The target is an EthD domain-containing protein from a Gammaproteobacteria bacterium, possibly one domain of a longer chain, and the binder is a nanobody.

Target sequence: MAKYLFLAFTNPRSAAQEDEFNQWYTQNHVVDVLNVPGFVSARRFRLAPAQFPLADQAHTLRYLALYEMETDDPAATLREVVARVGTADMQYINAFDMDTLQASLFEEIMPLVQAREVQRPPRT

Starting nanobody: QVQLQESGGGLVQPGGSLRLSCAASGSIFNFQWVGWYRQTPGNQRELVATIFSSGGMNYADSLKGRFTISRENAENTVYLQMNSLKPEDTAIYYCKYLDVVSLNRRYDYWGQGTQVTVSS

Folding the sequences together gives this model.
Amino acid sequence: MAKYLFLAFTNPRSAAQEDEFNQWYTQNHVVDVLNVPGFVSARRFRLAPAQFPLADQAHTLRYLALYEMETDDPAATLREVVARVGTADMQYINAFDMDTLQASLFEEIMPLVQAREVQRPPRT
Amino acid sequence: QVQLQESGGGLVQPGGSLRLSCAASGSIFNFQWVGWYRQTPGNQRELVATIFSSGGMNYADSLKGRFTISRENAENTVYLQMNSLKPEDTAIYYCKYLDVVSLNRRYDYWGQGTQVTVSS
Repeated sequence: MAKYLFLAFTNPRSAAQEDEFNQWYTQNHVVDVLNVPGFVSARRFRLAPAQFPLADQAHTLRYLALYEMETDDPAATLREVVARVGTADMQYINAFDMDTLQASLFEEIMPLVQAREVQRPPRT
Repeated sequence: QVQLQESGGGLVQPGGSLRLSCAASGSIFNFQWVGWYRQTPGNQRELVATIFSSGGMNYADSLKGRFTISRENAENTVYLQMNSLKPEDTAIYYCKYLDVVSLNRRYDYWGQGTQVTVSS
């Protein structure tokens, strides 16, 4: 099976609903996504104040859900996610802003490499 | 090309009811989500109700069960039943379809809007 990252970039619908959005996402939504066959792990991130200055990118999405997927048919795996949206298997709340949702699927082209496996002494 | 046609707006007395319709014309398409929005002058559009292709529904908390969203799959039509209407419900009502036809892209369709006026 090939390995993928599924990245979901999201916002809460309003500032007043941000805590509700985060609680629901972490406690409920991540679990619902992981119940879809092919998903193997999840992590959540918030947009950091420090950003890479050499990249020209608008930062309009403040949250990221990062999922690892392993599947022989990634299109079918994603269709199953879509089929569950709004059902009892994946219920949504008003605090989630569906209008601004962006998502991307990336295929793994290099296995995990840890820094200590490749680190060289500093050049002074 | 998909086009959305809203209908059912108009003038109504407080306490009255209206049923808005949003009909999609064009080829069969696979939509994931349909939302009704409303907009008053000087304000941003606000989400009123949503219905997913699966039948799941969400409503804005402030509507207190007065509005019901529904769909007629055979006709590609989504309805908003509005009961116990109040002057503060006066707005332009828009429908929005989220269509997932392309493997690589969602496509959002907006209606032109229909005026609802609740006069005292």

Residues are numbered sequentially along each chain, without an antibody numbering scheme. All structures and outcomes here are computed, and none has been confirmed by experiment.

The nanobody starts out against a patch of target helices and loops. In CDR1, Q32 hydrogen-bonds to the backbone of target V82, and W33 rests on M98. In CDR2, F52 lies against the target's V85, G86, Y92 and M98, while S54, N58 and Y59 hydrogen-bond to V85, Y92 and N94 respectively. In CDR3, K96 forms a salt bridge with target D99, and R106 bonds to the backbone of M98. The framework joins in, with Y37 bonding to target D99 and L47 leaning on R13.

Each step tests substitutions in the nanobody against the incumbent, the best design so far.

## Step 1: R106N

Is the R106N variant a stronger binder?

Prediction: No, it's a far weaker binder. The CDR3 arginine hydrogen-bonds to the backbone of target M98. With asparagine there, the nanobody cannot be placed reliably on the target. Asparagine can donate hydrogen bonds too, but it is neutral and probably too short for this one.

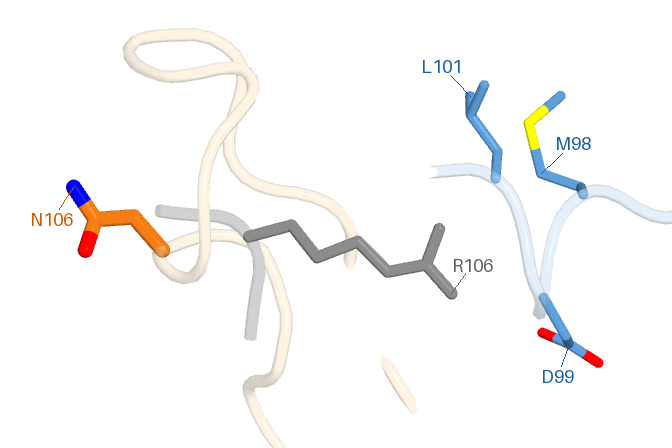
R106N beside target M98, D99 and L101, with the old side chain in gray, the new one in orange and target residues in blue. Dashes in these pictures mark polar contacts in a single prediction; a bond that most other predictions lack is treated as absent in the text.

## Step 2: R106K

Is it true that R106K would leave binding to the target unaffected?

Prediction: No, binding would drop. Lysine keeps the positive charge and much of the length, yet the binding position again becomes uncertain. Charge alone seems insufficient, and the bond to target M98 may depend on arginine's flat guanidinium group.

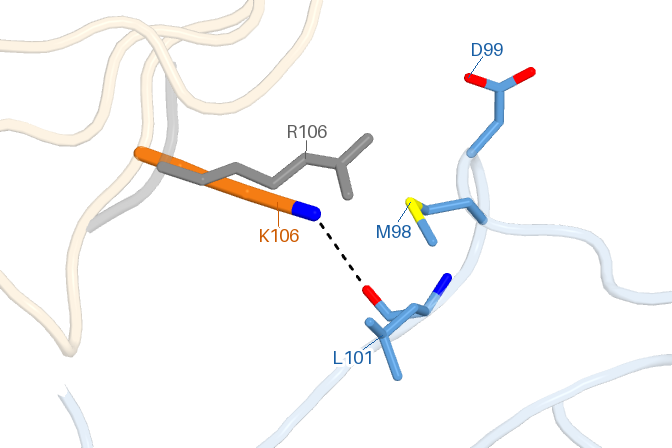
R106K with target M98, D99 and L101.

## Step 3: F52L

Might the F52L variant be expected to bind the target more poorly?

Prediction: Yes, poorer binding is expected. The CDR2 phenylalanine sits among target V85, G86, Y92 and M98, and the leucine variant has no dependable placement. Leucine is also hydrophobic, but likely cannot span this patch as a broad ring does.

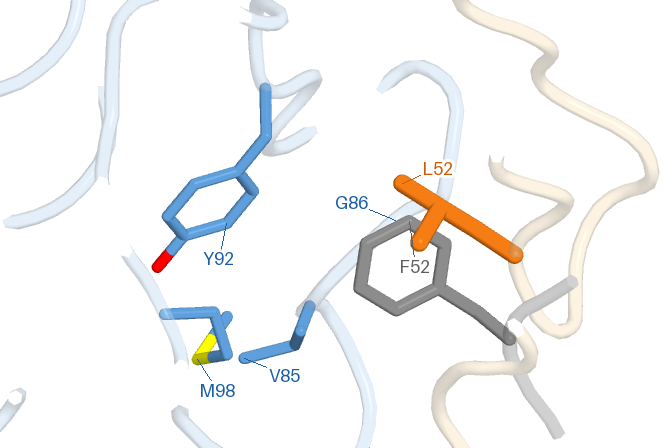
F52L among target V85, G86, Y92 and M98.

## Step 4: R106P

Is the R106P variant a stronger binder?

Prediction: No, it's much weaker, and how it would dock is unclear. Proline has no donor to replace arginine's bond to target M98, and its ring may also distort CDR3.

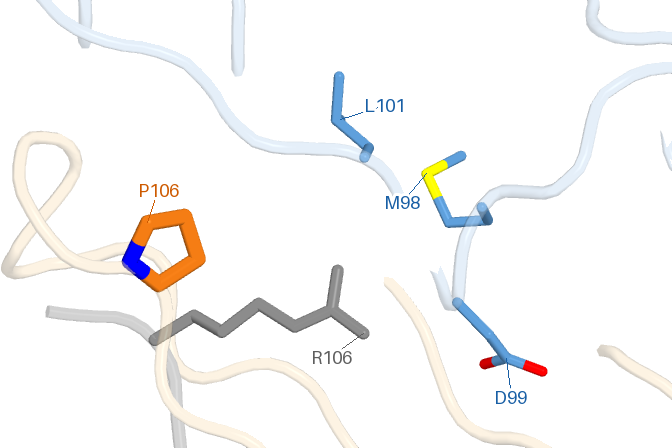
R106P near target M98, D99 and L101.

## Step 5: W33Y and S54G

Is it true that W33Y with S54G would leave binding unaffected?

Prediction: No, binding would rise. In CDR1, tyrosine keeps tryptophan's contact with target M98 and adds a hydrogen bond to D99, whose carboxylate suits a hydroxyl. In CDR2, glycine gives up serine's bond to the V85 backbone and its packing on T87, only grazing that target loop. The new bond is a plausible cause, but the substitutions arrive together, so neither can claim the credit. Both carry forward in the new incumbent.

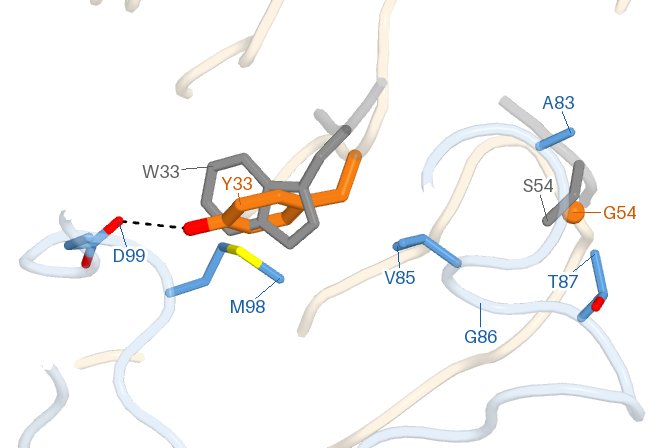
W33Y and S54G with target V85, G86, T87, M98 and D99.

## Step 6: R106L

Might the R106L variant be expected to bind more poorly?

Prediction: Yes, far poorer binding is expected. Leucine makes no lasting contact with the target. Its hydrocarbon side chain cannot hydrogen-bond to the M98 backbone, and it finds no packing to compensate.

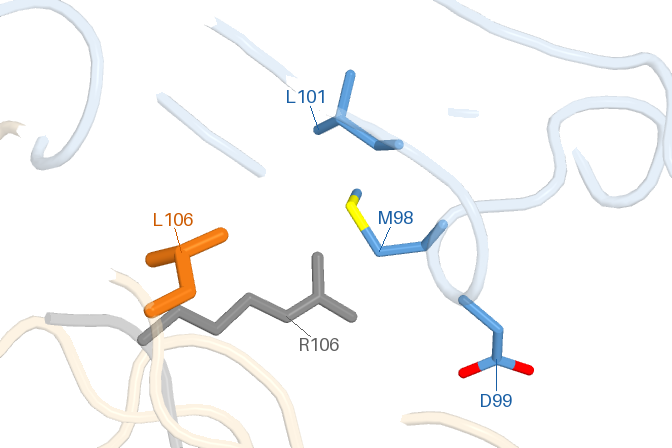
R106L alongside target M98, D99 and L101.

## Step 7: K96S

Is the K96S variant a stronger binder?

Prediction: No, it's far weaker. Short, neutral serine loses the CDR3 salt bridge to target D99 and holds on to nothing else. The damage spreads: nanobody Y33 trades its bond with D99 for one with target R13, and Y37 stops packing against D99. The lysine appears to organize the whole group around this aspartate.

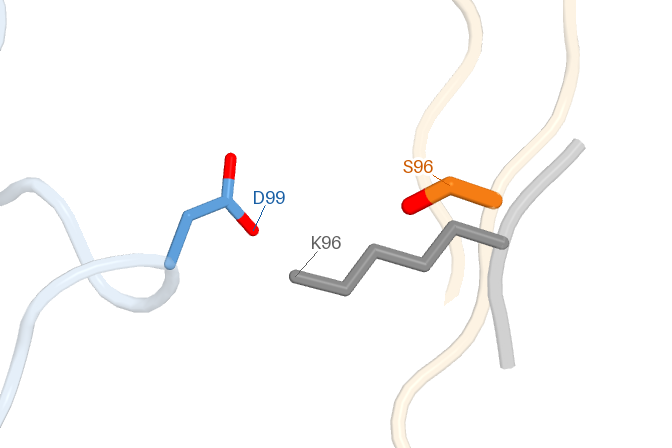
K96S and target D99.

## Step 8: N58Y and R106Y

Is it true that N58Y with R106Y would leave binding unaffected?

Prediction: No, binding would drop sharply. In the incumbent, CDR2's N58 bonds to the backbone of target Y92 and lies against I93 and N94, while R106 holds M98. The double variant has no trustworthy placement. Bulky rings may disrupt both backbone bonds, but this step cannot divide the blame.

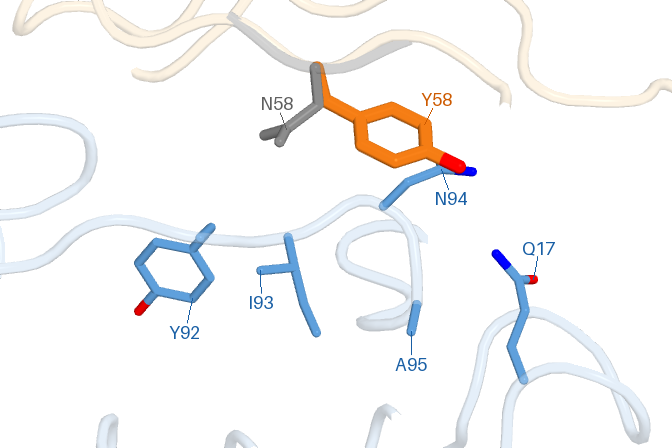
N58Y near target Y92, I93 and N94, with the variant laid onto the earlier design's pose.

## Step 9: Y33N

Might the Y33N variant be expected to bind more poorly?

Prediction: Yes, poorer binding is expected. Tyrosine both covers target M98 and bonds to D99, whereas asparagine only brushes M98. Polarity is apparently not enough here. The ring seems to supply both a packing surface and the reach to the aspartate.

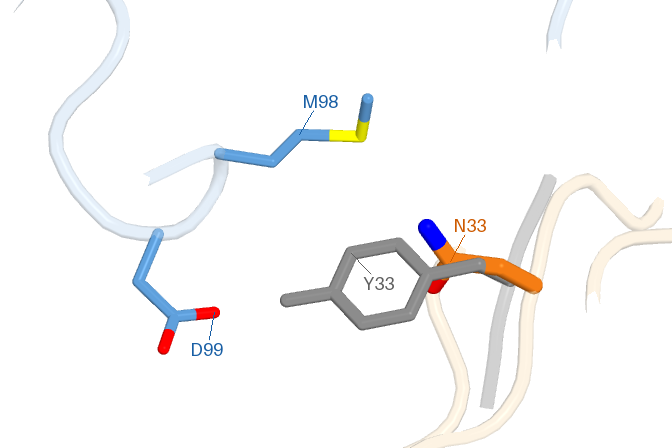
Y33N with target M98 and D99.

## Step 10: G54R and G56A

Is the variant with G54R and G56A a stronger binder?

Prediction: No, it's a weaker binder. Arginine gains contact with target T87. Alanine rests on G86 but loses the backbone-to-backbone hydrogen bond that glycine made with it, and nanobody N58 comes away from target I93. The new packing may not repay those losses, though neither CDR2 substitution is tested alone.

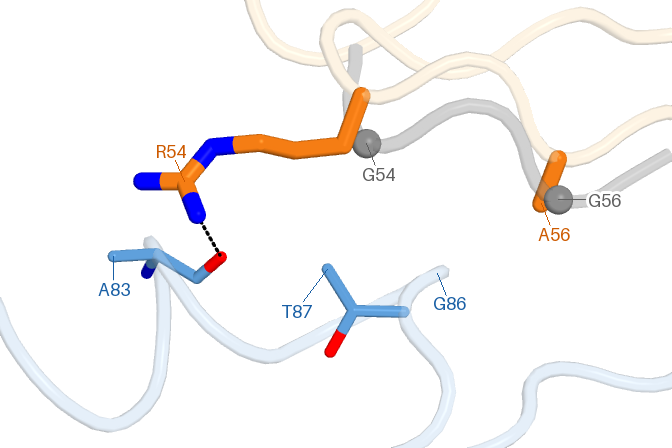
G54R and G56A near target A83, G86 and T87.

## Step 11: Q32L

Is it true that Q32L would leave binding unaffected?

Prediction: No, binding would rise. In the incumbent, this CDR1 glutamine simply lies against target V82, without its original hydrogen bond. Leucine settles on V85 instead. A nonpolar side chain probably suits these valines better than an amide with no partner. Q32L joins the incumbent.

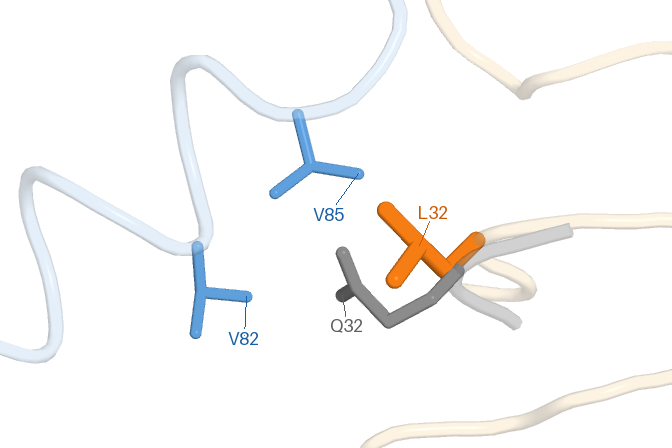
Q32L beside target V82 and V85.

## Step 12: R106Y

Might R106Y, this time on its own, be expected to bind more poorly?

Prediction: Yes, poorer binding is expected. Arginine's bond to the target's M98 backbone disappears, and tyrosine forms no stable contact. Its hydroxyl is a donor, but the rigid ring presumably cannot put it in the right place.

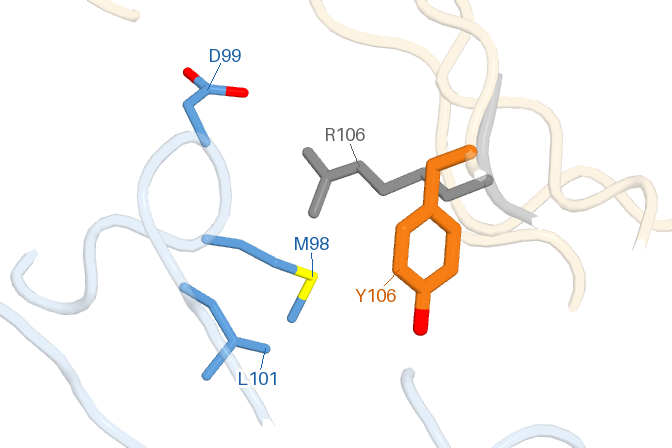
R106Y with target M98, D99 and L101.

## Step 13: G55A

Is the G55A variant a stronger binder?

Prediction: No, it's weaker. Glycine and alanine both only skim target G86, so the contacts don't explain the drop. This stretch of CDR2 may need a backbone shape that glycine adopts more easily.

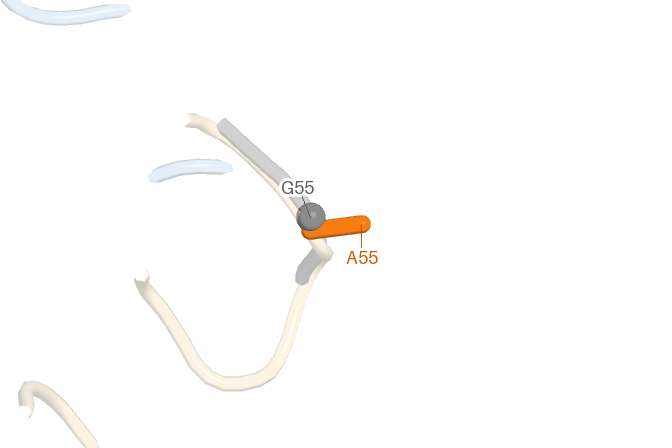
G55A, with no target residue close enough to draw.

## Step 14: L32D and Y59R

Is it true that L32D with Y59R would leave binding unaffected?

Prediction: No, binding would drop steeply. Aspartate gives up leucine's packing on target V85 and hardly meets V82. At CDR2 position 59, the old tyrosine and new arginine both make only glancing contact with target N94. A charge beside the valines is the likelier culprit, but the arginine could contribute too.

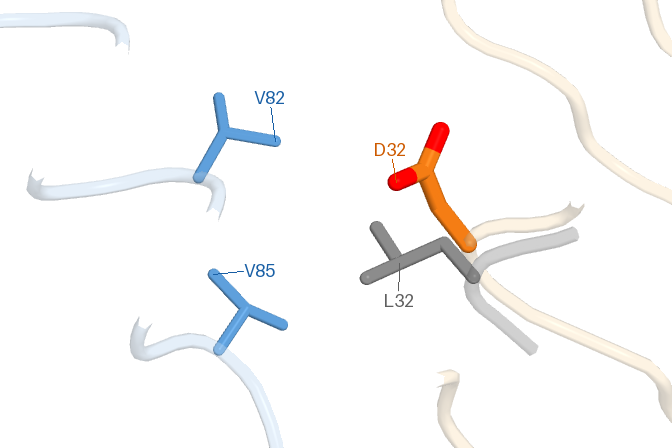
L32D near target V82 and V85.

## Step 15: G56Q

Might the G56Q variant be expected to bind more poorly?

Prediction: No; it should bind better. Glutamine keeps the backbone-to-backbone bond with target G86, lies along G86, Q91 and Y92, and adds a hydrogen bond to the Y92 backbone. Nanobody Y59 regains its backbone bond to target N94, although N58 loses touch with I93. A long side chain with a polar tip seems well matched to this loop's exposed backbone. G56Q enters the incumbent.

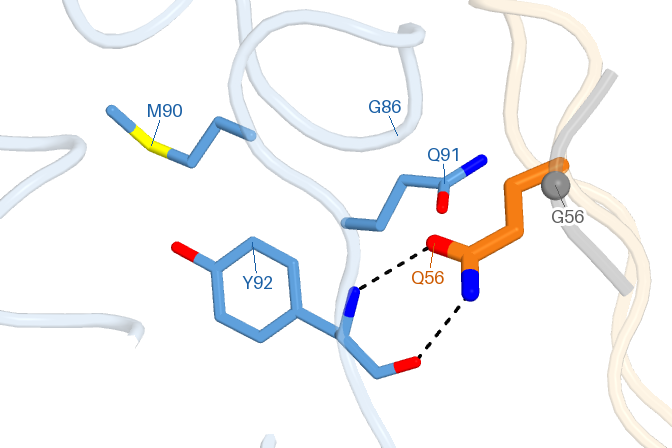
G56Q against target G86, Q91 and Y92.

## Step 16: F29S and V34A

Is the variant with F29S and V34A a stronger binder?

Prediction: No, it binds about as well. Neither CDR1 position engages the target before or after, which likely explains why smaller side chains matter little. Nanobody L47 picks up contact with target N94 to no clear benefit, and the incumbent stays.

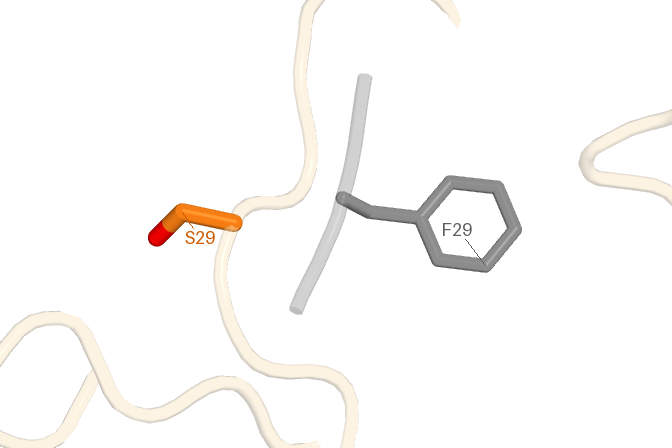
F29S, with no target residue near enough to show.

## Step 17: R105Y

Is it true that R105Y would leave binding unaffected?

Prediction: Yes, essentially unaffected. Unlike its neighbor R106, this CDR3 position has no consistent target contact with either side chain. Elsewhere, nanobody G54 and R106 gain bonds to the backbone of target V85 and L101 respectively, and K96 packs against D99. These bring no clear advantage, so the substitution is not kept.

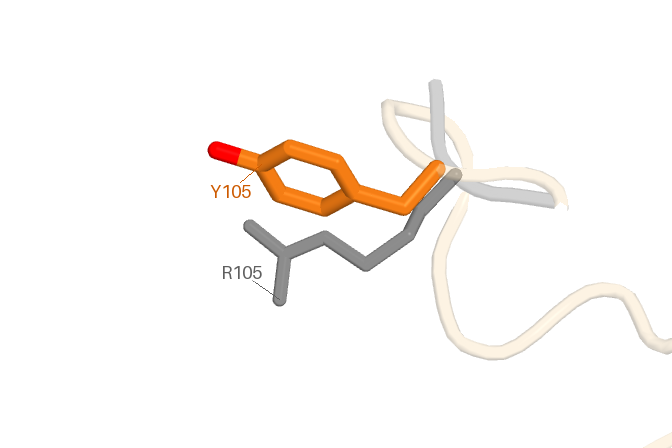
R105Y, with no target residue in drawing range.

## Step 18: S102T

Might the S102T variant be expected to bind more poorly?

Prediction: No; binding should be similar. Neither serine nor threonine at this CDR3 position stays in touch with the target. The adjacent L103 loses its packing on target A75, L78 and R79, which suggests that this helix contact contributes little. The incumbent stands.

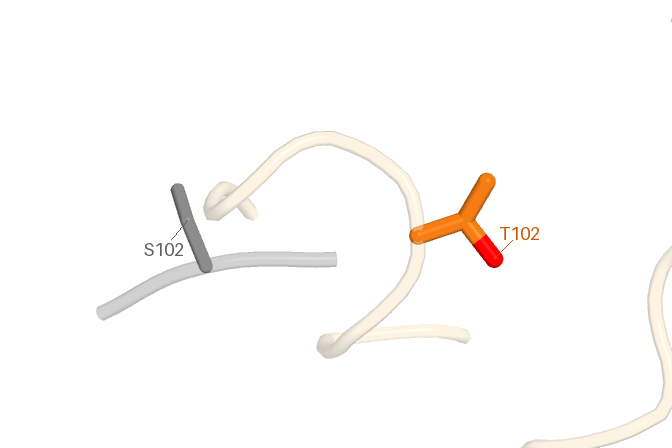
S102T with the old binder laid onto the new pose, and no target residue close enough to draw.

## What this target wants

The best design carries Q32L, W33Y, S54G and G56Q. It is predicted to bind far better than the start, with a confidently modelled interface.

Final nanobody: QVQLQESGGGLVQPGGSLRLSCAASGSIFNFLYVGWYRQTPGNQRELVATIFSGGQMNYADSLKGRFTISRENAENTVYLQMNSLKPEDTAIYYCKYLDVVSLNRRYDYWGQGTQVTVSS

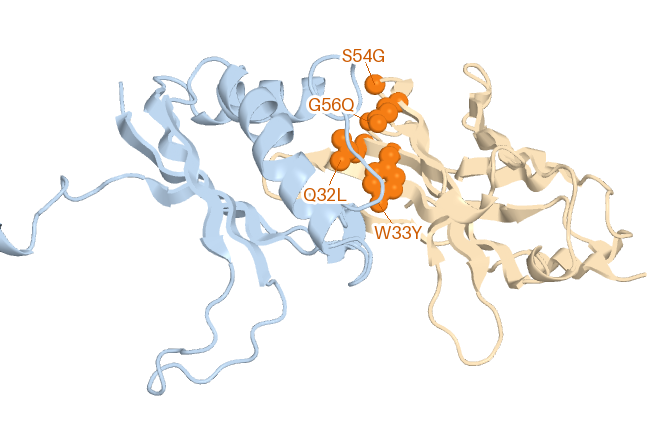
The final complex, with the target in pale blue, the nanobody in pale orange and side chains that differ from the start as orange spheres.

The predictions favor a binder built around target M98 and D99. The aspartate takes a salt bridge from nanobody K96 and hydrogen bonds from Y33 and Y37, while the M98 backbone calls for arginine at 106. Every replacement tried there is predicted to bind worse, even lysine.

Next to this polar core, the predictions favor hydrophobic cover over target V85 and M98: leucine at nanobody position 32 and aromatic rings at 33 and 52. The target loop from G86 to N94 offers hydrogen bonds, met by Q56, N58 and the backbone of Y59, with glycine preferred to alanine at 55.

The changes to avoid are losing the charge at 96, replacing R106, shrinking the rings at 33 or 52 and, less certainly, placing an acid at 32. Nanobody positions 29, 34, 102 and 105 make no lasting target contact, and the substitutions tried there leave predicted binding about the same.